Lessons from a minibinder against an LprI family protein

The starting design is a 64-residue minibinder that rests its second and third helices, and the loop between them, against a helical surface. That surface belongs to the target, a lysozyme inhibitor LprI family protein from Undibacterium. All structures and binding outcomes here come from computation, not experiment.

Target sequence: MRHLILLFTLACTTSFAHAIDCNKASNTMEINECASIEQQKVEAKLNQVYQRVLKGLEKDHASDRKFAEMKKAFVDAQLAWIKFRKAECDAVYHNNIGGTTRNAMYISCMQVRAKQRIAELEEFEKN

Starting design: MIERMEELMERLAAISGRNPSASKALELLEDMLEDIQNAGDDPSYSEWEVYAVMSIAAEILADE

At the center, the binder's Ala25, Leu28, Val53, Ile56 and Ile60 cover a hydrophobic patch formed by the target's Tyr50, Val75, Leu79 and Ile82. Around it, salt bridges link the binder to the target's Lys71, Asp76, Lys83 and Arg85. Each mutant carries swaps in the binder and is compared with the baseline, the best design so far.

Q: What does L28H, in helix 2, do?

A: Predicted binding is essentially unchanged, and the baseline stays. Leucine lies against the target's Leu79, Ile82 and Lys83, while histidine gives up Ile82 and hydrogen-bonds to the Leu79 backbone. The binder shifts, losing some contacts as its Asp31 and Asp35 pair with the target's Lys83 and Lys86, so gains may offset losses.

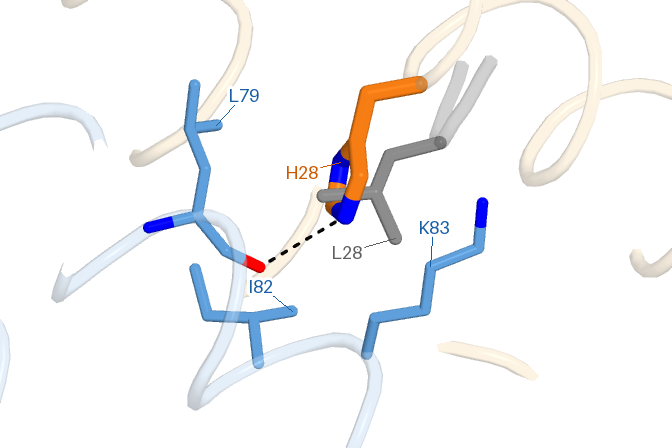
L28H, with the old side chain gray, the new one orange, and the target's Leu79, Ile82 and Lys83 blue. Here and below, any dashes link polar atoms that lie close in one sampled model; the discussion ignores those that don't recur across predictions.

Q: How does A25S, a turn earlier in that helix, fare?

A: It scores far below the baseline and is dropped. Both residues touch the target's Leu79, so the contacts alone do not explain the loss. Plausibly, serine's hydroxyl gives up water to sit against a nonpolar side chain and gets no hydrogen bond in return.

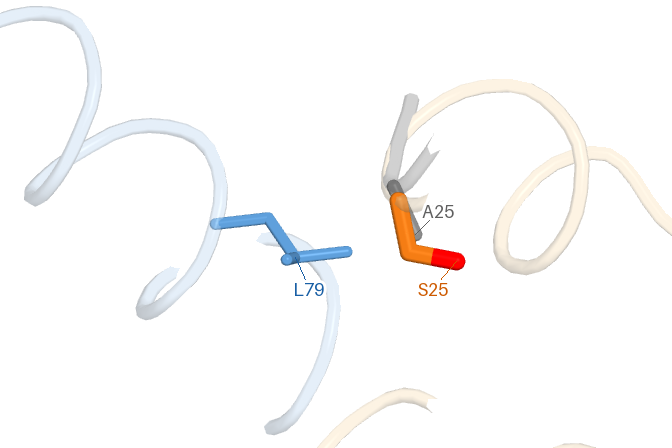
A25S beside the target's Leu79.

Q: What about K24M, next door?

A: Predicted affinity increases, and this mutant becomes the baseline. Lysine forms a salt bridge with the target's Asp76 but also sits near its positive Lys72. Methionine stays against Asp76 and reaches the target's Leu79 and Ala80. Wider nonpolar contact and relief from repulsion probably outweigh the lost bridge.

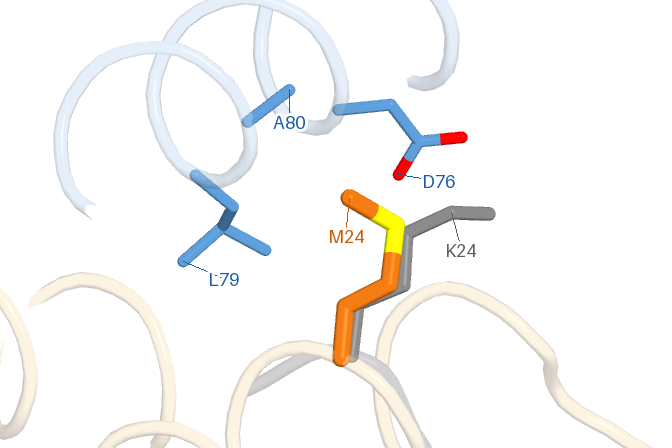
K24M with the target's Asp76, Leu79 and Ala80.

Q: What happens with S44I+D63T, in the loop and at the end of helix 3?

A: The pair is predicted to be harmless but brings no gain, so the baseline holds. Serine touches the target's Lys86 and makes a backbone hydrogen bond to its Tyr106, whereas isoleucine leans on the target's Asp90, Tyr93 and Tyr106. Threonine gives up the salt bridge to the target's Lys71. Contacts around Lys86 also rearrange, and these changes may simply cancel.

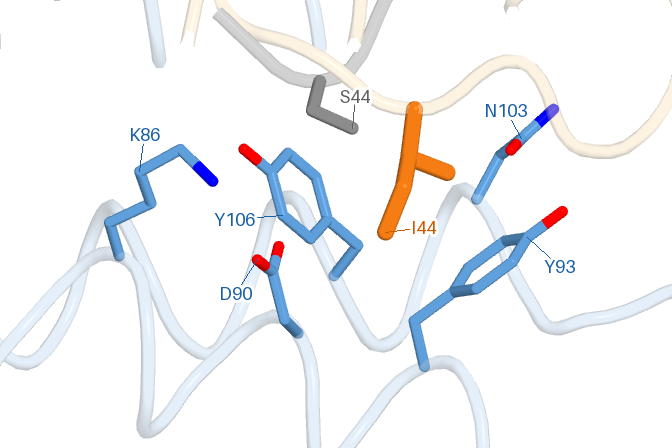
S44I with the target's Lys86, Asp90, Tyr93 and Tyr106.

Q: What comes of S44K+W48Q, in the loop and helix 3?

A: This is a better predicted binder, and both swaps are carried forward. Like serine, the binder's Lys44 touches the target's Lys86 and makes a backbone hydrogen bond to Tyr106, but it also lies against the target's Tyr93 and Tyr106. The binder's Gln48 keeps tryptophan's contacts with the target's Gln40, Glu43 and Ala44 and adds a backbone hydrogen bond to Asn47. Either swap, or both, could be responsible.

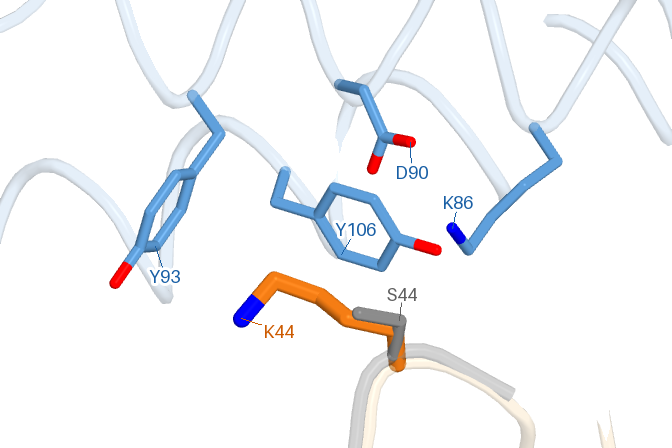
S44K among the target's Lys86, Asp90, Tyr93 and Tyr106.

Q: How does E27D+L28F+Y45L+E59Q, spanning both helices and the loop, compare?

A: Predicted binding is reduced, and nothing is kept. The shorter aspartate at 27 loses the salt bridge to the target's Lys83, and leucine at 45 loses tyrosine's contact with its Lys86. Phenylalanine at 28 keeps leucine's partners, but the binder's Met24 and Ala25 part from the target's Ala80 and Leu79, perhaps pushed off by the ring. Glutamine at 59 settles against the target's Leu54 and Lys71. No single swap can be blamed.

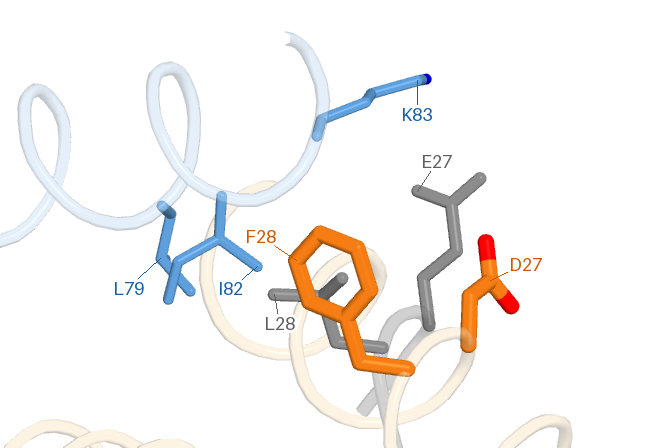
L28F and E27D near the target's Leu79, Ile82 and Lys83.

Q: What does Y45W do in the loop?

A: It scores about level with the baseline, which stands. Tyrosine touches the target's Lys86, and the larger tryptophan reaches its Ile82 as well. The binder's Lys44 loses its own contact with Lys86, however, which may make this an even trade.

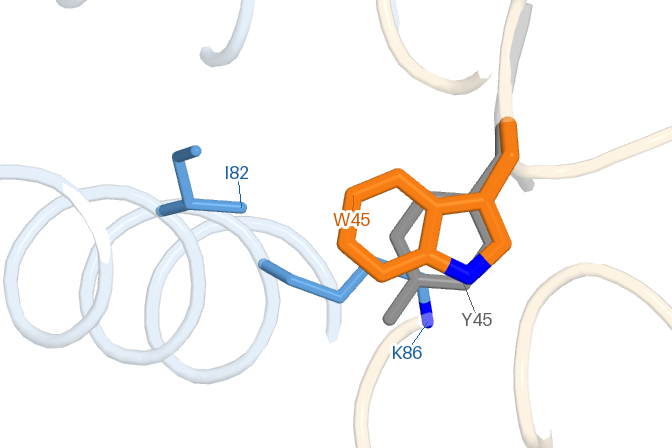
Y45W beside the target's Ile82 and Lys86.

Q: What about S21A+A25E+E27Y+L28D, all in helix 2?

A: This is a far poorer predicted binder and is discarded. It cannot be placed reliably on the target, so its new contacts are unknown. The swaps remove the groups that hydrogen-bond to the target's Asp76 and pair with its Lys83, and they put acids where alanine and leucine cover its Leu79. Burying charge on a hydrophobic patch is costly, making it a likely cause.

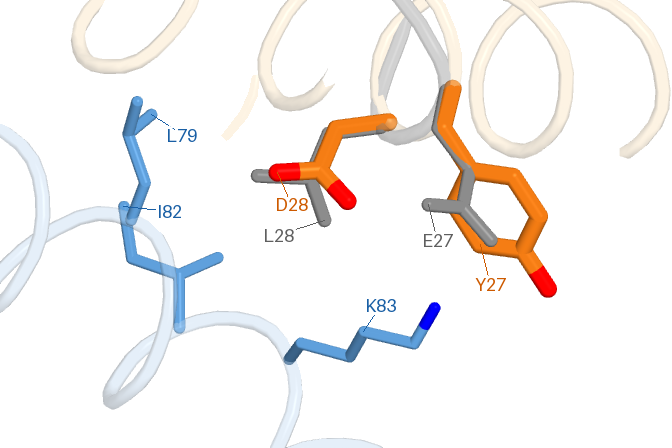
L28D and E27Y, laid onto the baseline's pose, with the target's Leu79, Ile82 and Lys83.

Q: How does S46T+E59D, in the loop and helix 3, fare?

A: Predicted affinity holds roughly steady, and neither swap is kept. The old serine and glutamate only graze the target. Threonine now meets the target's Gln39, while aspartate forms a salt bridge with its Lys71 but comes close to its negative Glu58. Attraction and repulsion may balance there.

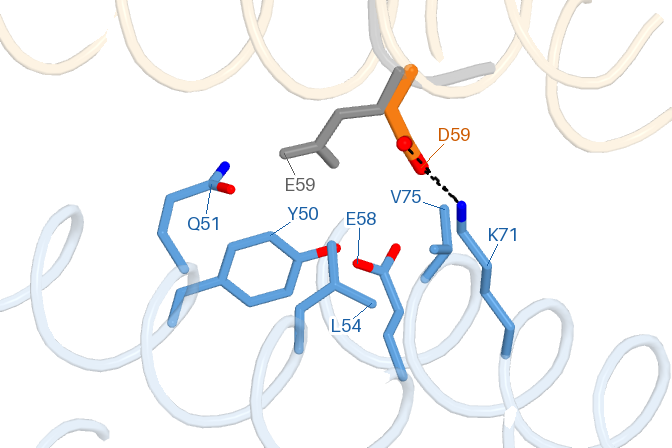
E59D with the target's Gln51, Leu54, Glu58 and Lys71.

Q: And K44A+E59D?

A: These swaps are predicted to be harmless, with no gain to move the baseline. Alanine keeps the backbone hydrogen bond to the target's Tyr106 but sheds lysine's packing against Lys86, Tyr93 and Tyr106. Aspartate this time merely brushes the target's Gln51 and Leu54. The lysine side chain therefore seems less important than its contacts suggest.

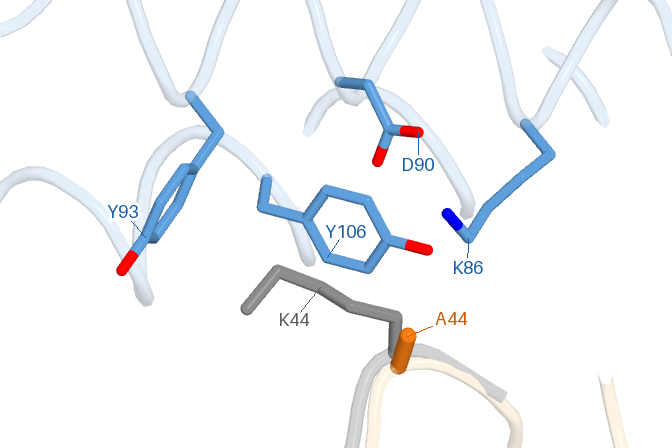
K44A with the target's Lys86, Asp90, Tyr93 and Tyr106.

Q: What does E59D do alone?

A: Predicted binding is about the same, so glutamate stays. In place of a faint contact with the target's Leu54, aspartate pairs with its Lys71 and approaches its Glu58. Since this swap is neutral by itself, it is probably not masking a large effect of S46T or K44A.

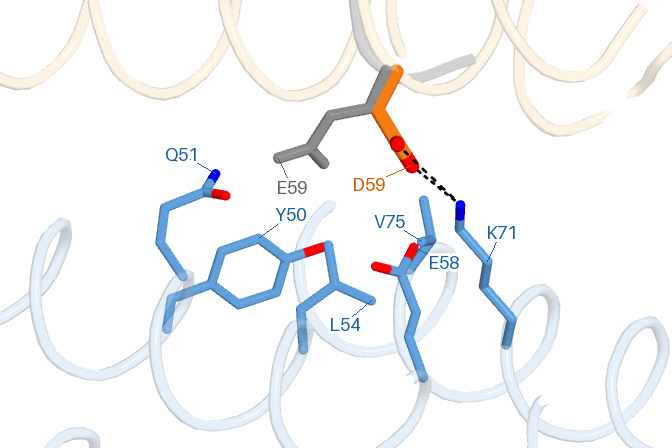
E59D among the target's Tyr50, Gln51, Leu54, Glu58, Lys71 and Val75.

Q: What comes of E27Q+Y45F+E59P+D63H?

A: Predicted affinity decreases, and the mutant is set aside. Glutamine at 27 loses the salt bridge to the target's Lys83, and histidine at 63 replaces the bridge to its Lys71 with a hydrogen bond. Phenylalanine at 45 still rests on the target's Lys86. Proline at 59 makes no lasting contact and, lacking a backbone amide hydrogen, may disturb helix 3, though its effect is not isolated.

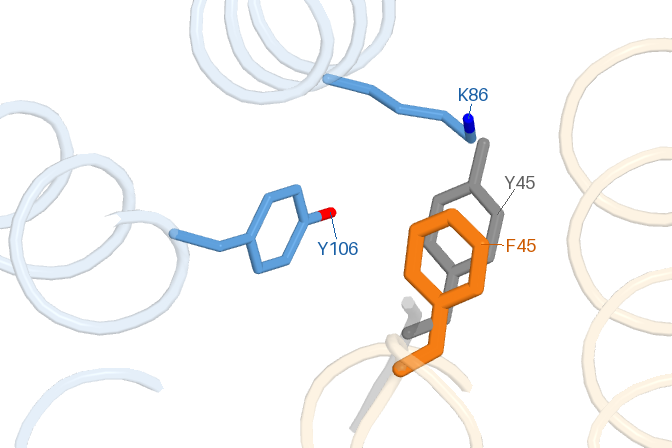
Y45F near the target's Lys86 and Tyr106.

Q: How does P20S+D42S+Y45W+A52G, again across both helices and the loop, compare?

A: It scores above the baseline, and all four swaps are carried forward. Proline at 20 has no consistent partner, whereas serine hydrogen-bonds to the target's Lys72, as the binder's Ser21 now does too. Tryptophan again touches the target's Ile82 along with Lys86. Positions 42 and 52 hardly meet the target before or after. The new bonds to Lys72 are a plausible explanation, but the credit belongs to the set.

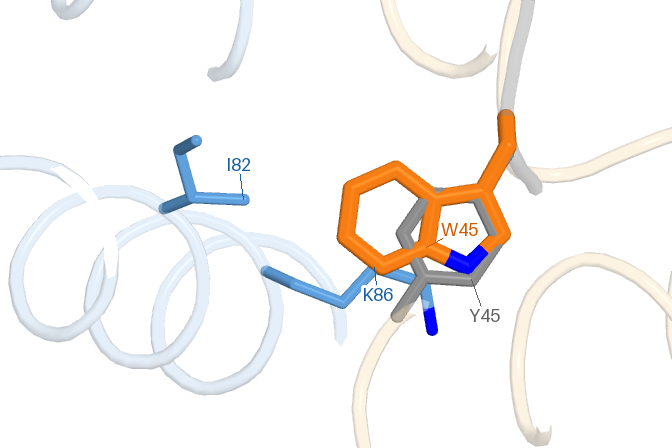
Y45W with the target's Ile82 and Lys86.

Q: What happens with A25Y+L28W, in helix 2?

A: The pair is predicted to be very harmful and is dropped. No dependable binding arrangement emerges, so only the old contacts offer a guide. Alanine sits against the target's Leu79, and leucine against its Leu79, Ile82 and Lys83. Two bulky aromatic side chains probably cannot fit in that space.

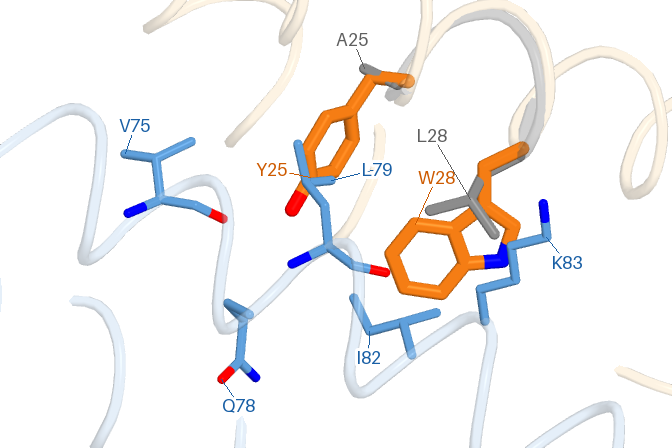
L28W and A25Y, overlaid on the baseline's pose, with the target's Val75, Gln78, Leu79, Ile82 and Lys83.

Q: What does W45Y, a return to the loop's original residue, do?

A: Predicted binding is practically unchanged, and tryptophan remains. Tyrosine keeps the contact with the target's Lys86 and loses the one with its Ile82, while the binder's Gln48 slips off the target's Gln40. The exchange is neutral in both directions, so the earlier gain likely comes from one or more of P20S, D42S and A52G.

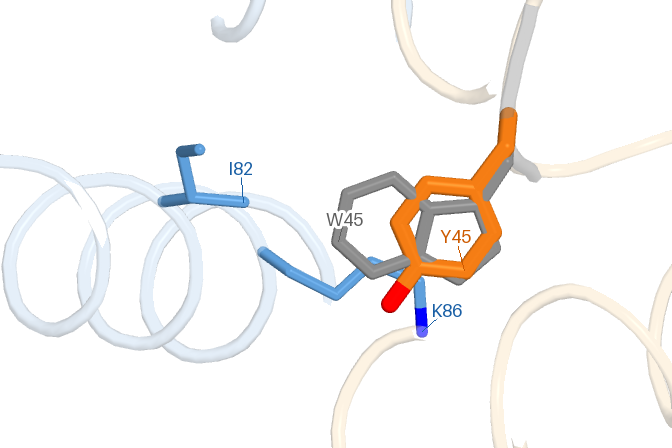
W45Y beside the target's Ile82 and Lys86.

Q: What about S21E+K44H+E47I+I56F?

A: Predicted affinity decreases sharply, and the baseline stays. The mutant's placement is too uncertain to read contacts from. In the baseline, the binder's Ser21 hydrogen-bonds to the target's Lys72 and Asp76, its Lys44 pairs with the target's Asp90, and its Ile56 fits against the target's Tyr50 and Leu79. Position 47 scarcely participates. Glutamate might repel Asp76, and phenylalanine might crowd the central patch, but the causes cannot be separated.

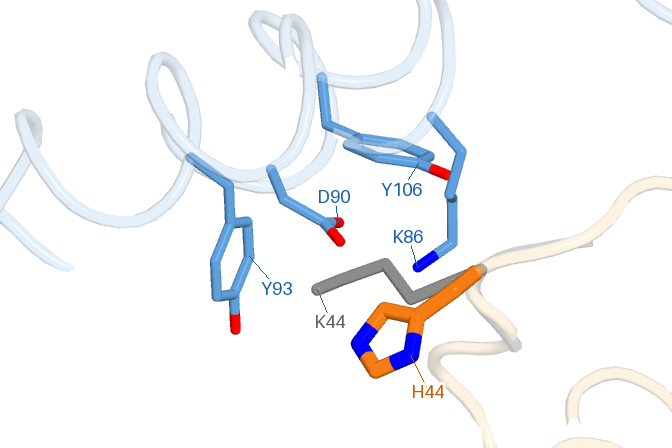
K44H, laid onto the baseline's pose, with the target's Lys86, Asp90, Tyr93 and Tyr106.

Q: How does E27K, in helix 2, fare?

A: It scores about even with the baseline and is not adopted. Glutamate's salt bridge to the target's Lys83 disappears, and lysine finds no stable partner. Exposed salt bridges often contribute little because water competes for both charges. This suggests that the earlier losses in mutants altering position 27 are not mainly due to the missing bridge.

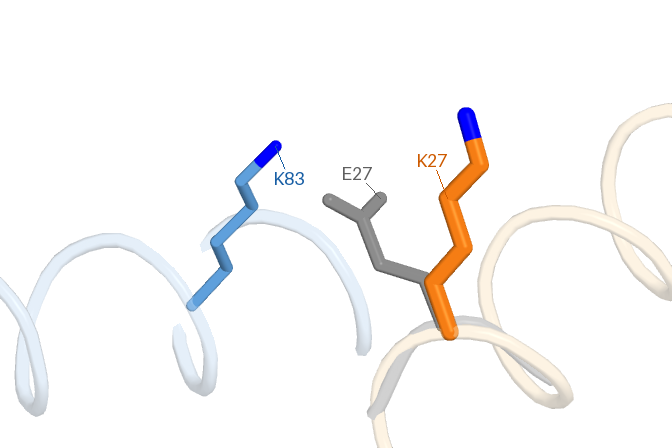
E27K near the target's Lys83.

The best design overall carries P20S+K24M+D42S+S44K+Y45W+W48Q+A52G. It is a far better predicted binder than the starting design, and its interface is modelled with confidence.

Final design: MIERMEELMERLAAISGRNSSASMALELLEDMLEDIQNAGDSPKWSEQEVYGVMSIAAEILADE

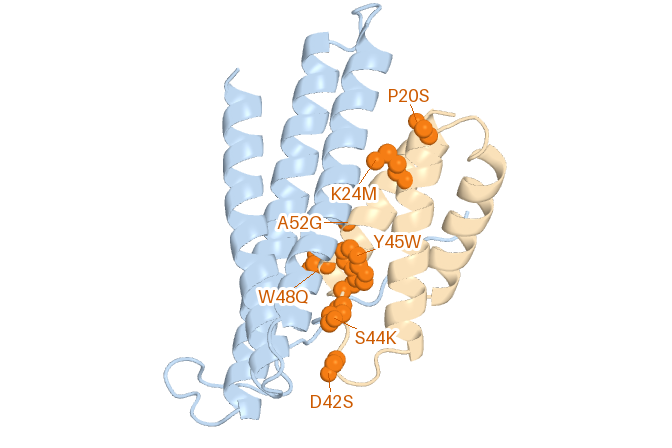
The final complex, with the target pale blue, the binder pale orange, and side chains that differ from the start as orange spheres.

The predictions favor a snug nonpolar fit over the target's Tyr50, Val75, Leu79 and Ile82. On the binder, that means a small alanine at 25, methionine rather than lysine at 24, and aliphatic side chains at 28, 53, 56 and 60, although histidine is tolerated at 28, and 53 and 60 are untested. Around this center, the favored design has serines at 20 and 21 bonding to the target's Lys72, a backbone hydrogen bond from 44 to its Tyr106, an aromatic ring at 45 on its Lys86, and glutamine at 48.

The binder's side chains at 27, 44 and 59 appear more forgiving, and an extra contact at the rim does not reliably raise predicted affinity. The clearest thing to avoid is a polar residue at 25, even one as small as serine. Combined swaps also argue, less directly, against acids or large rings at 25 and 28, glutamate at 21, extra bulk at 56, and proline within helix 3.